# Interface mutations in a nanobody designed against a ketosteroid isomerase-like protein

The starting design is a nanobody that lays its CDR2 and CDR3 loops across the N-terminal helical region of a ketosteroid isomerase-like protein from Actinomycetes. All structures and outcomes here are model predictions, untested by experiment.

Target sequence: MKDARTAAEVFASHGEALGAEDLDALTANFADDAVIITPAGVKRGKEGARENFVQLFTDLPQAQWDMKTTELAGDIVFLEWEATSSKNNATHGVDTFVIRDGLIQAQTVRYALTPNA

Starting design: QVQLVESGGGMVQPGGSLRLSCAASGFNFRKHVMSWVRRAPGKGPEWVSTIVDRYNLIDYADSVKGRFTISRDNAKNTLYLQMNSLKPEDTALYYCAKIDVYGGGYKAYWGQGTQVTVSS

The predicted pose of the binder on its target:
């Protein structure tokens, strides 16, 4: 088999881990020096990723994820998404991932939360 | 248990076409990551293409882009590789693979392979 996962394989792993709320698997997909950018600022590495996912699952517990658009070009994955949960819904979710050497090197992410009435 | 049976290999002239099939059983074929991998004589495994049906993502090695097309038929539990404009360097044993992805890694399950030989 090949030495490293492709971008598509890393993204597939990300989706599986996200649906399972598996923090260890999610953070294992990030490079030690990854850059994660949100409207709240920049976080780094596996620790930064874990912090973001802890907050995400706090806001969207046991969410149903709707991956509306995914596109792959070279190292880059573009994702549009929505999510529903008992606490909040997320709309206008947009992520970009830069994936090299079998790991996420950079992620940007933005979405809007609305309390579930 | 996972079973993958490749077929459709054979001998063709340069510039020719072949379509490989991989019959899958023993797992939920729908939504699993599937790949084609090849091994040329005296070489290690070379990744060819991956399809992630759940997200409509398809990727190819640079050496086959524009010439090879991966597809799947979930009703028949079958993975395909359409190979056009074949070159002598495409000569290899072609394996179908089921890829189980997990955080930081993967595990692959292989078929026995089907031989493709491109020569005059």
């Amino acid at each position: 088999m090949k030495d490293a996962r492709t971008a598509a394989e890393v993204f597939a792993s990300h989706g599986e881990a996200l649906g399972a709320e598996d923090l260890d698997a999610l953070t294992a997909n990030f490079a030690d020096d990854a850059v994660i950018i949100t409207p709240a600022g920049v976080k780094r590495g596996k620790e930064g990723a874990r912090e973001n996912f802890v907050q995400l699952f706090t806001d969207l517990p046991q969410a149903q994820w709707d991956m509306k658009t995914t596109e792959l070009a070279g190292d880059i994955v573009f994702l549009e998404w929505e999510a529903t949960s008992s606490k909040n819904n997320a709309t206008h979710g947009v992520d970009t991932f830069v994936i090299r050497d079998g790991l996420i090197q950079a992620q940007t992410v933005r979405y809007a939360l609305t309390p579930n009435a | 248990q996972v079973q993958l049976v490749e077929s459709g290999g054979g001998m063709v002239q340069p510039g020719g076409s072949l379509r490989l099939s991989c019959a899958a059983s023993g797992f939920n074929f729908r939504k699993h990551v599937m790949s084609w991998v090849r091994r040329a004589p005296g070489k290690g495994p070379e990744w060819v293409s991956t399809i992630v049906d759940r997200y409509n993502l398809i990727d190819y090695a640079d050496s086959v882009k524009g010439r090879f097309t991966i597809s799947r038929d979930n009703a028949k539990n079958t993975l395909y590789l359409q190979m056009n404009s074949l070159k002598p360097e495409d000569t290899a044993l072609y394996y179908c693979a089921k890829i189980d992805v997990y955080g930081g890694g993967y595990k692959a399950y292989w078929g026995q392979g089907t031989q493709v030989t491109v020569s005059s």

In CDR2, Tyr55 and Leu57 rest against target Phe11 and Thr70, while Arg54 pairs with target Glu16. CDR3 runs along target Arg5, Glu9 and Ser13, and framework residues meet the target's N-terminus.

Numbering is sequential along each chain, and residues belong to the binder unless marked as the target's. Each variant is compared with the parent sequence, the best design up to that point.

## Val52 to Ile, Tyr102 to Trp

Both mutations add bulk, where Val52 touches target Ala8 and the Tyr102 backbone hydrogen-bonds to target Arg5 and Ser13. The variant ranks far worse. It has no reliable predicted placement, so contacts cannot explain the result.

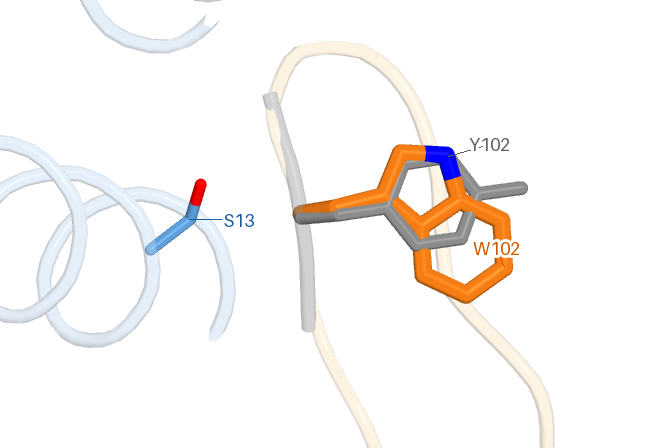
Tyr102 to Trp near target Ser13, with the old side chain gray, the new one orange and the target blue. Throughout, dashed lines are the polar contacts of just the one model drawn; the text goes by what most predictions agree on, which may be fewer bonds.

## Gly105 to Tyr, Tyr106 to Trp

Gly105 grazes target Arg5, while Tyr106 lies against it and hydrogen-bonds to the backbone of target Lys2. By the score, this pair is far inferior. Its position is uncertain; adjacent large rings may crowd the loop.

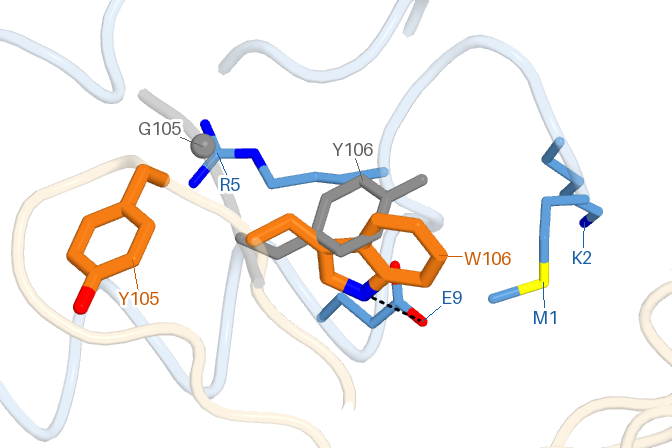
Tyr106 to Trp and Gly105 to Tyr near target Lys2, Arg5 and Glu9.

## Tyr55 to Phe, Leu57 to Gln, Tyr102 to Arg, Gly105 to Pro

Tyr55 and Leu57 cover target Phe11, while Tyr102 and Gly105 adjoin target Arg5. The combination ranks much worse and cannot be placed reliably. Polar glutamine may suit the hydrophobic patch poorly, and proline could distort CDR3.

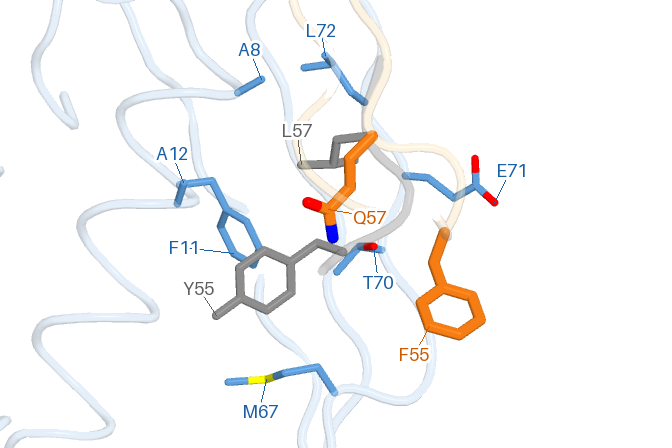
Tyr55 to Phe and Leu57 to Gln, overlaid on the parent's pose near target Phe11 and Thr70.

## Arg54 to Lys, Tyr55 to Phe, Ile58 to Leu, Tyr106 to Arg

The original residues contact target Glu16, Phe11, Leu72 (lightly) and Arg5, respectively. The ranking is essentially unchanged, and the parent sequence stays. Phe55 retains the aromatic packing and Arg106 forms a salt bridge with target Glu9, but Lys54 lacks the bridge to target Glu16. Gains and losses may cancel.

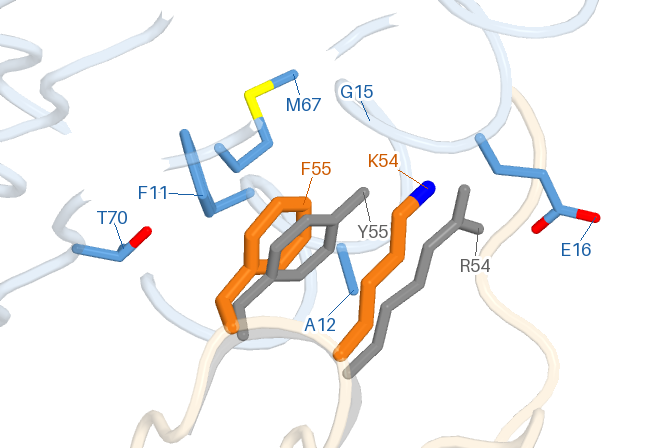
Tyr55 to Phe and Arg54 to Lys near target Phe11, Gly15 and Glu16.

## Thr50 to Arg, Ile99 to Tyr, Val101 to Tyr, Gly103 to Val

Thr50, Ile99 and Val101 border target Glu9, and the Gly103 backbone hydrogen-bonds to target Ser13. Enlarging them together gives a far inferior score. No dependable arrangement emerges, possibly because there is little room against the helix.

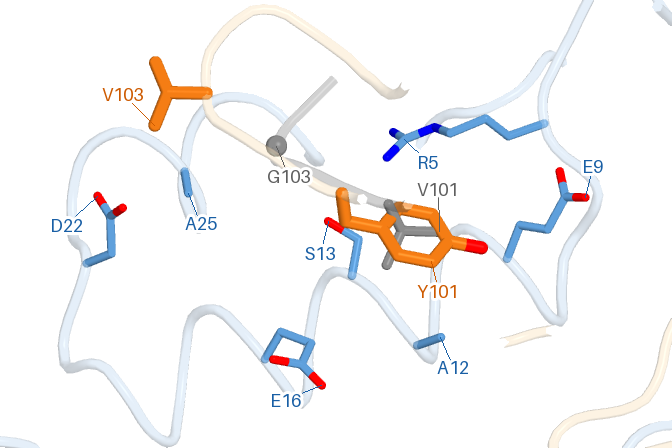
Val101 to Tyr and Gly103 to Val, overlaid on the parent's pose near target Glu9 and Ser13.

## Thr50 to Asp, Arg54 to Leu, Tyr55 to His, Val101 to Trp

Thr50 and Val101 sit by target Glu9, Arg54 bridges to target Glu16, and Tyr55 covers target Phe11. This variant ranks far worse, with its placement unresolved. Adding an acid and removing a base may be unfavorable beside these glutamates.

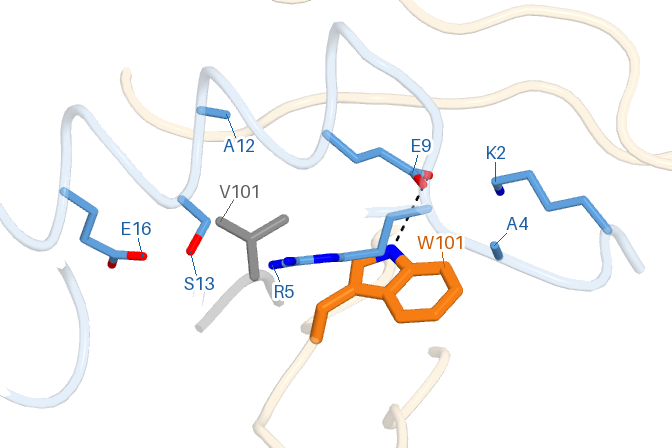
Val101 to Trp near target Glu9, Ala12 and Ser13.

## Thr50 to Asn, Val52 to Ile, Tyr55 to Trp, Gly105 to Glu

Val52 and Tyr55 rest on target Ala8 and Phe11, while Thr50 and Gly105 make only glancing contact. The result is inferior by the score. Without a trustworthy modelled complex, the cause remains open.

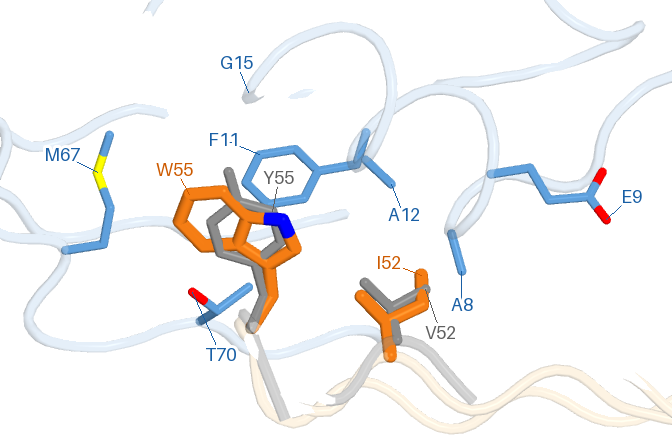
Tyr55 to Trp and Val52 to Ile near target Ala8, Phe11 and Met67.

## Ile99 to Val, Tyr102 to Trp, Gly105 to Asp, Tyr106 to Lys

Ile99 contacts target Glu9, Tyr102 hydrogen-bonds through its backbone, and Gly105 and Tyr106 adjoin target Arg5. This variant ranks better and becomes the parent sequence.

Trp102 spreads over target Glu16, Ala17, Asp22 and Ala25. Lys106 lies along target Arg5 and forms a salt bridge with target Glu9, while Val99 and Asp105 touch only lightly. The broad ring and complementary charge probably help, although neither is tested alone.

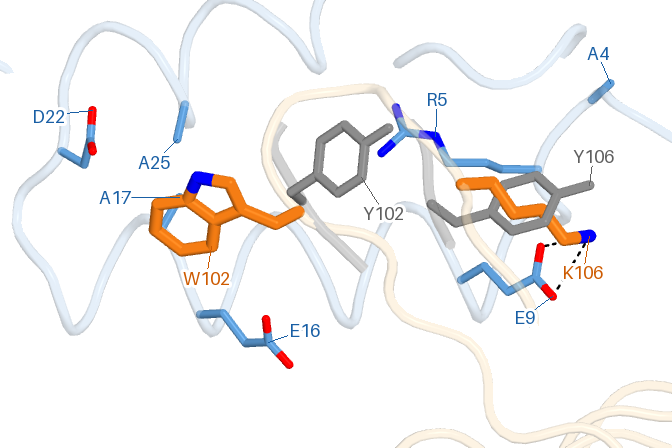
Tyr102 to Trp and Tyr106 to Lys near target Glu9, Ala17 and Ala25.

## Ser35 to Tyr, Thr50 to Asn, Asn56 to Pro, Asp59 to Ile

Ser35 and Thr50 skim target Glu9, Asp59 meets target Leu72, and Asn56 has no persistent partner. The set ranks far worse and yields no clear placement. Proline may bend CDR2, or tyrosine may crowd the interface.

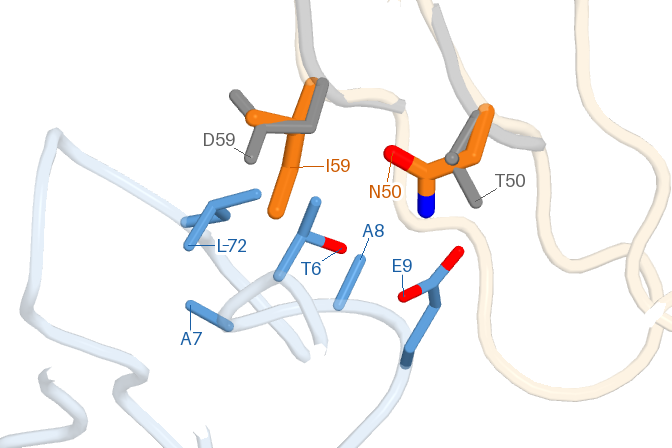
Asp59 to Ile and Thr50 to Asn, overlaid on the parent's pose near target Glu9 and Leu72.

## Thr50 to Ile, Arg54 to Ser, Tyr55 to Trp, Val101 to Leu

Tyr55 and Val101 flank target Ala12, while Thr50 and Arg54 touch the helix lightly. By the score, the variant is much inferior. Its geometry is uncertain, but larger side chains at 55 and 101 could obstruct close approach.

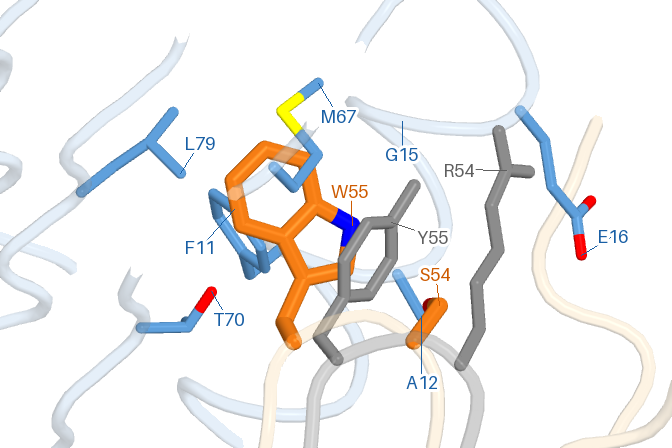
Tyr55 to Trp and Arg54 to Ser, overlaid on the parent's pose near target Phe11 and Glu16.

## Arg54 to Lys, Tyr55 to Phe, Ile58 to Thr, Trp102 to Tyr

Tyr55 contacts target Phe11 and Ala12, Trp102 covers target Ala17 and Ala25, and Arg54 and Ile58 are peripheral. These changes rank worse. Tyr102 keeps the same neighbors and adds a hydrogen bond to target Asp22, while Phe55 trades target Ala12 for Gly15. Reduced ring area at 102 may contribute.

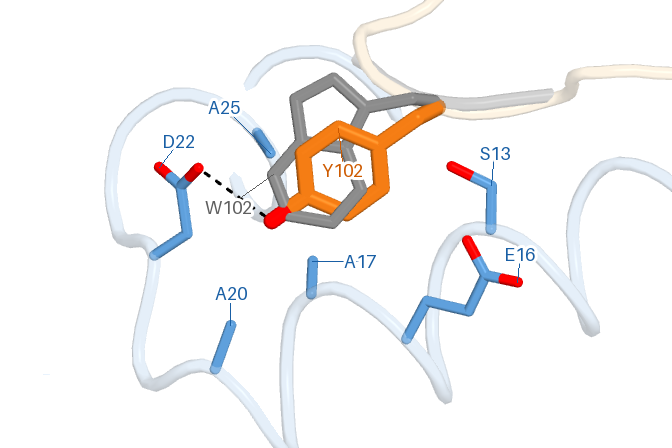
Trp102 to Tyr near target Ala17, Asp22 and Ala25.

## Tyr55 to Asn, Leu57 to Tyr, Val99 to Asn, Val101 to His

Tyr55 and Leu57 share target Phe11, and both valines border target Glu9. The variant is far inferior by the score and lacks a credible placement. More polar side chains plausibly disrupt packing in both loops.

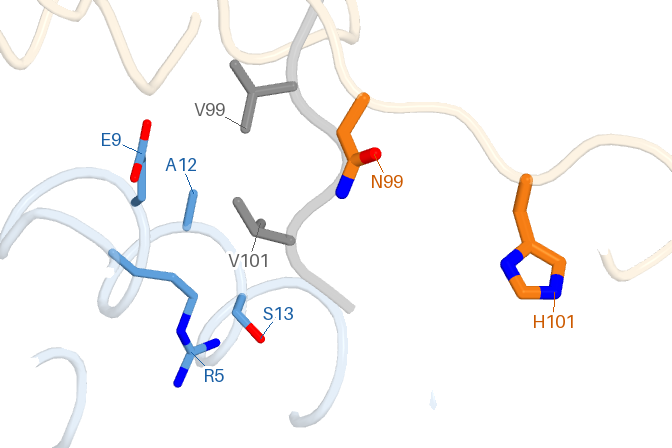
Val101 to His and Val99 to Asn, overlaid on the parent's pose near target Glu9 and Ala12.

## His32 to Ser, Val52 to Ile, Gly104 to Ser, Ala108 to Glu

Val52 touches target Ala8 and Ala12, and Gly104 brushes target Arg5 and Ala28. His32 and Ala108 make no lasting contact. The combination is superior by the score and is carried forward.

Ser104 rests against target Ala28, and its backbone and that of Gly103 hydrogen-bond to target Arg5. Ile52 stays on target Ala8, Arg54 regains its salt bridge, and Trp102 reaches target Ala20. Better seating of CDR3 may outweigh any repulsion between Glu108 and target Glu9.

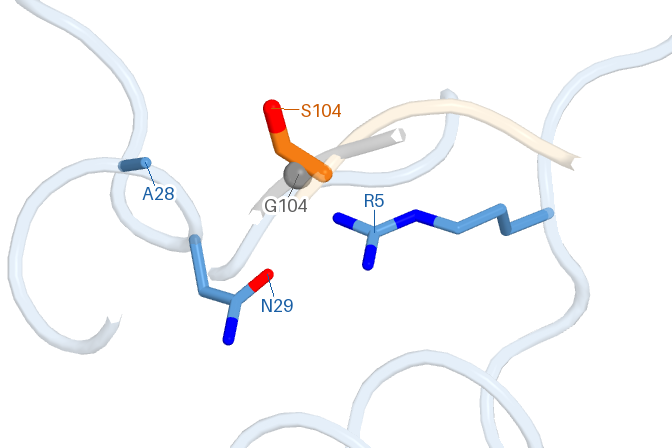
Gly104 to Ser near target Arg5, Ala28 and Asn29.

## Arg54 to Lys, Ser104 to Thr

Arg54 pairs with target Glu16, and Ser104 contacts target Arg5 and Ala28. The pair ranks better, and both mutations enter the parent sequence. Lys54 preserves the salt bridge, while Thr104 keeps serine's contacts and adds packing against target Arg5. Its extra methyl group is a plausible cause, though lysine may contribute.

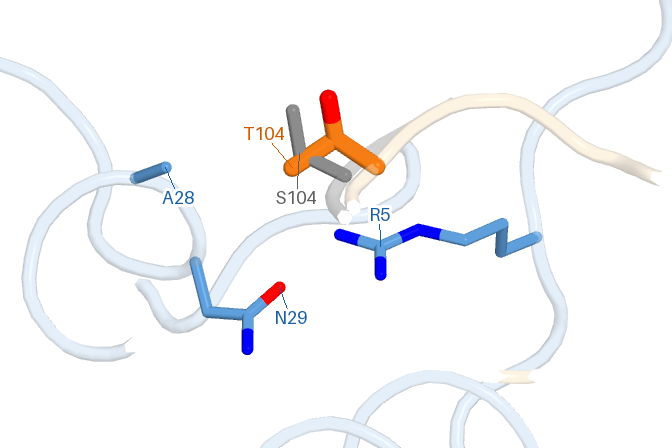
Ser104 to Thr near target Arg5, Ala28 and Asn29.

## Tyr55 to Phe, Val99 to Ile, Thr104 to Gly, Glu108 to Ala

Tyr55 meets target Phe11 and Ala12, Thr104 engages target Arg5 and Ala28, and Val99 and Glu108 neighbor target Glu9. This variant ranks far worse despite removing the like-charge pairing. Gly104 retains only faint contacts, Phe55 leaves target Ala12, and Lys54 loses its bridge, suggesting that both loops loosen.

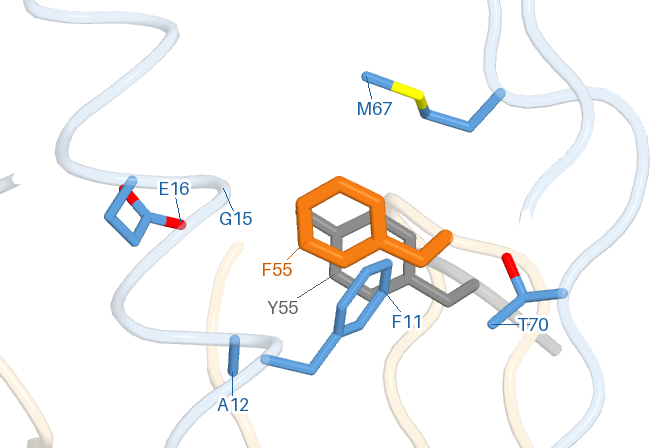
Tyr55 to Phe near target Phe11, Ala12 and Met67.

## Leu57 to Ile, Trp102 to Tyr, Thr104 to Gly, Asp105 to Ser

Leu57 lies on target Thr70 and Leu72, Trp102 and Thr104 reach target Ala20 and Ala28, and Asp105 has no stable contact. The score marks this variant as inferior. Ile57 exchanges target Leu72 for Phe11, Tyr102 misses target Ala20, and positions 103 and 104 lose their backbone hydrogen bonds. Glycine may leave CDR3 too flexible.

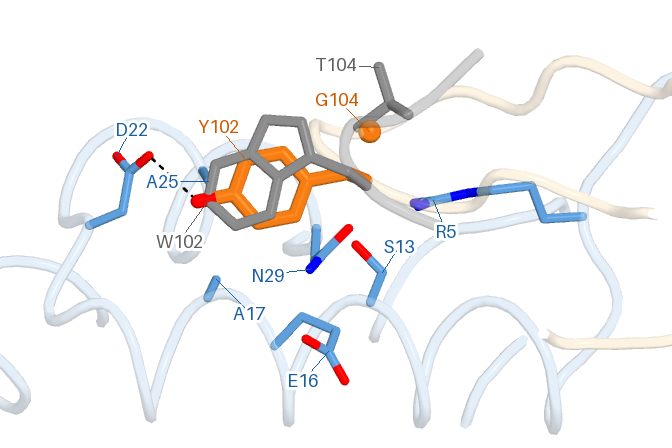
Trp102 to Tyr and Thr104 to Gly near target Arg5, Asp22 and Ala25.

## Val99 to Lys, Val101 to Met

Val99 sits against target Glu9, and Val101 against target Ala12 and Ser13. Lengthening both ranks much worse. Although Lys99 gains a salt bridge to target Glu9, Met101 leaves target Ala12, Tyr55 loses target Thr70, and Trp102 loses target Ala17 and Asp22. The longer chains probably displace the surrounding packing.

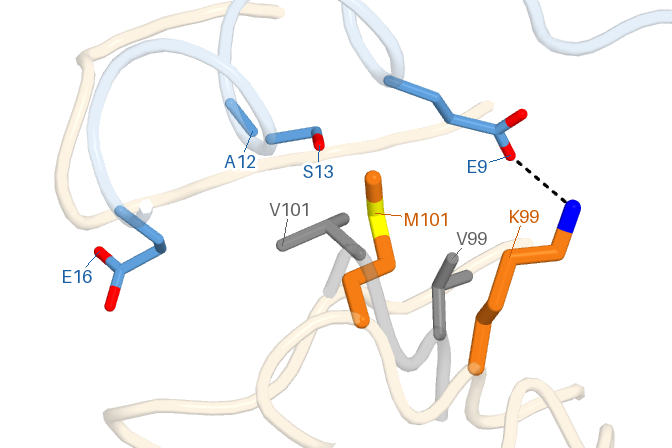
Val101 to Met and Val99 to Lys near target Glu9, Ala12 and Ser13.

## The final design and the target's preferences

The best design is the variant that introduces Arg54 to Lys with Ser104 to Thr. It inherits Ser32, Ile52, Val99, Trp102, Asp105, Lys106 and Glu108, ranks far better than the start, and has a confidently predicted interface.

Final sequence: QVQLVESGGGMVQPGGSLRLSCAASGFNFRKSVMSWVRRAPGKGPEWVSTIIDKYNLIDYADSVKGRFTISRDNAKNTLYLQMNSLKPEDTALYYCAKVDVWGTDKKEYWGQGTQVTVSS

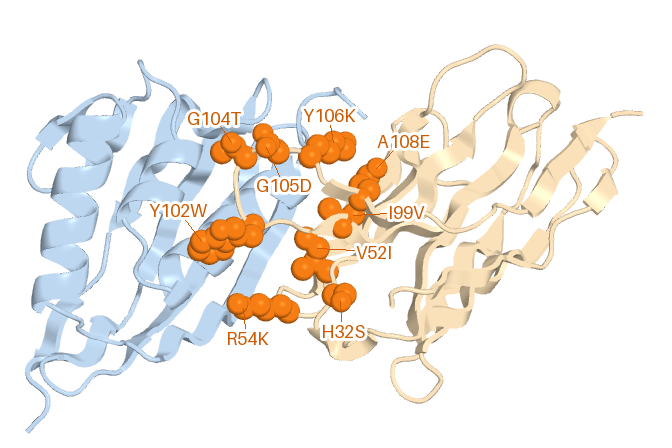
The final complex, with the target pale blue, the binder pale orange and side chains that differ from the start as orange spheres.

In CDR2, the predictions favor tyrosine at 55 and leucine at 57 over the patch formed by target Phe11, Met67, Thr70 and Leu72, with a positive charge at 54 facing target Glu16. In CDR3, they favor compact valines at 99 and 101, broad tryptophan at 102, and lysine at 106 for target Glu9. Glycine at 103 and threonine at 104 supply backbone hydrogen bonds to target Arg5.

The predictions disfavor enlarging Val101, replacing Thr50 or Leu57, and returning 104 to glycine, although each occurs only alongside other mutations. An added salt bridge or hydrogen bond appears not to compensate when nearby packing is lost.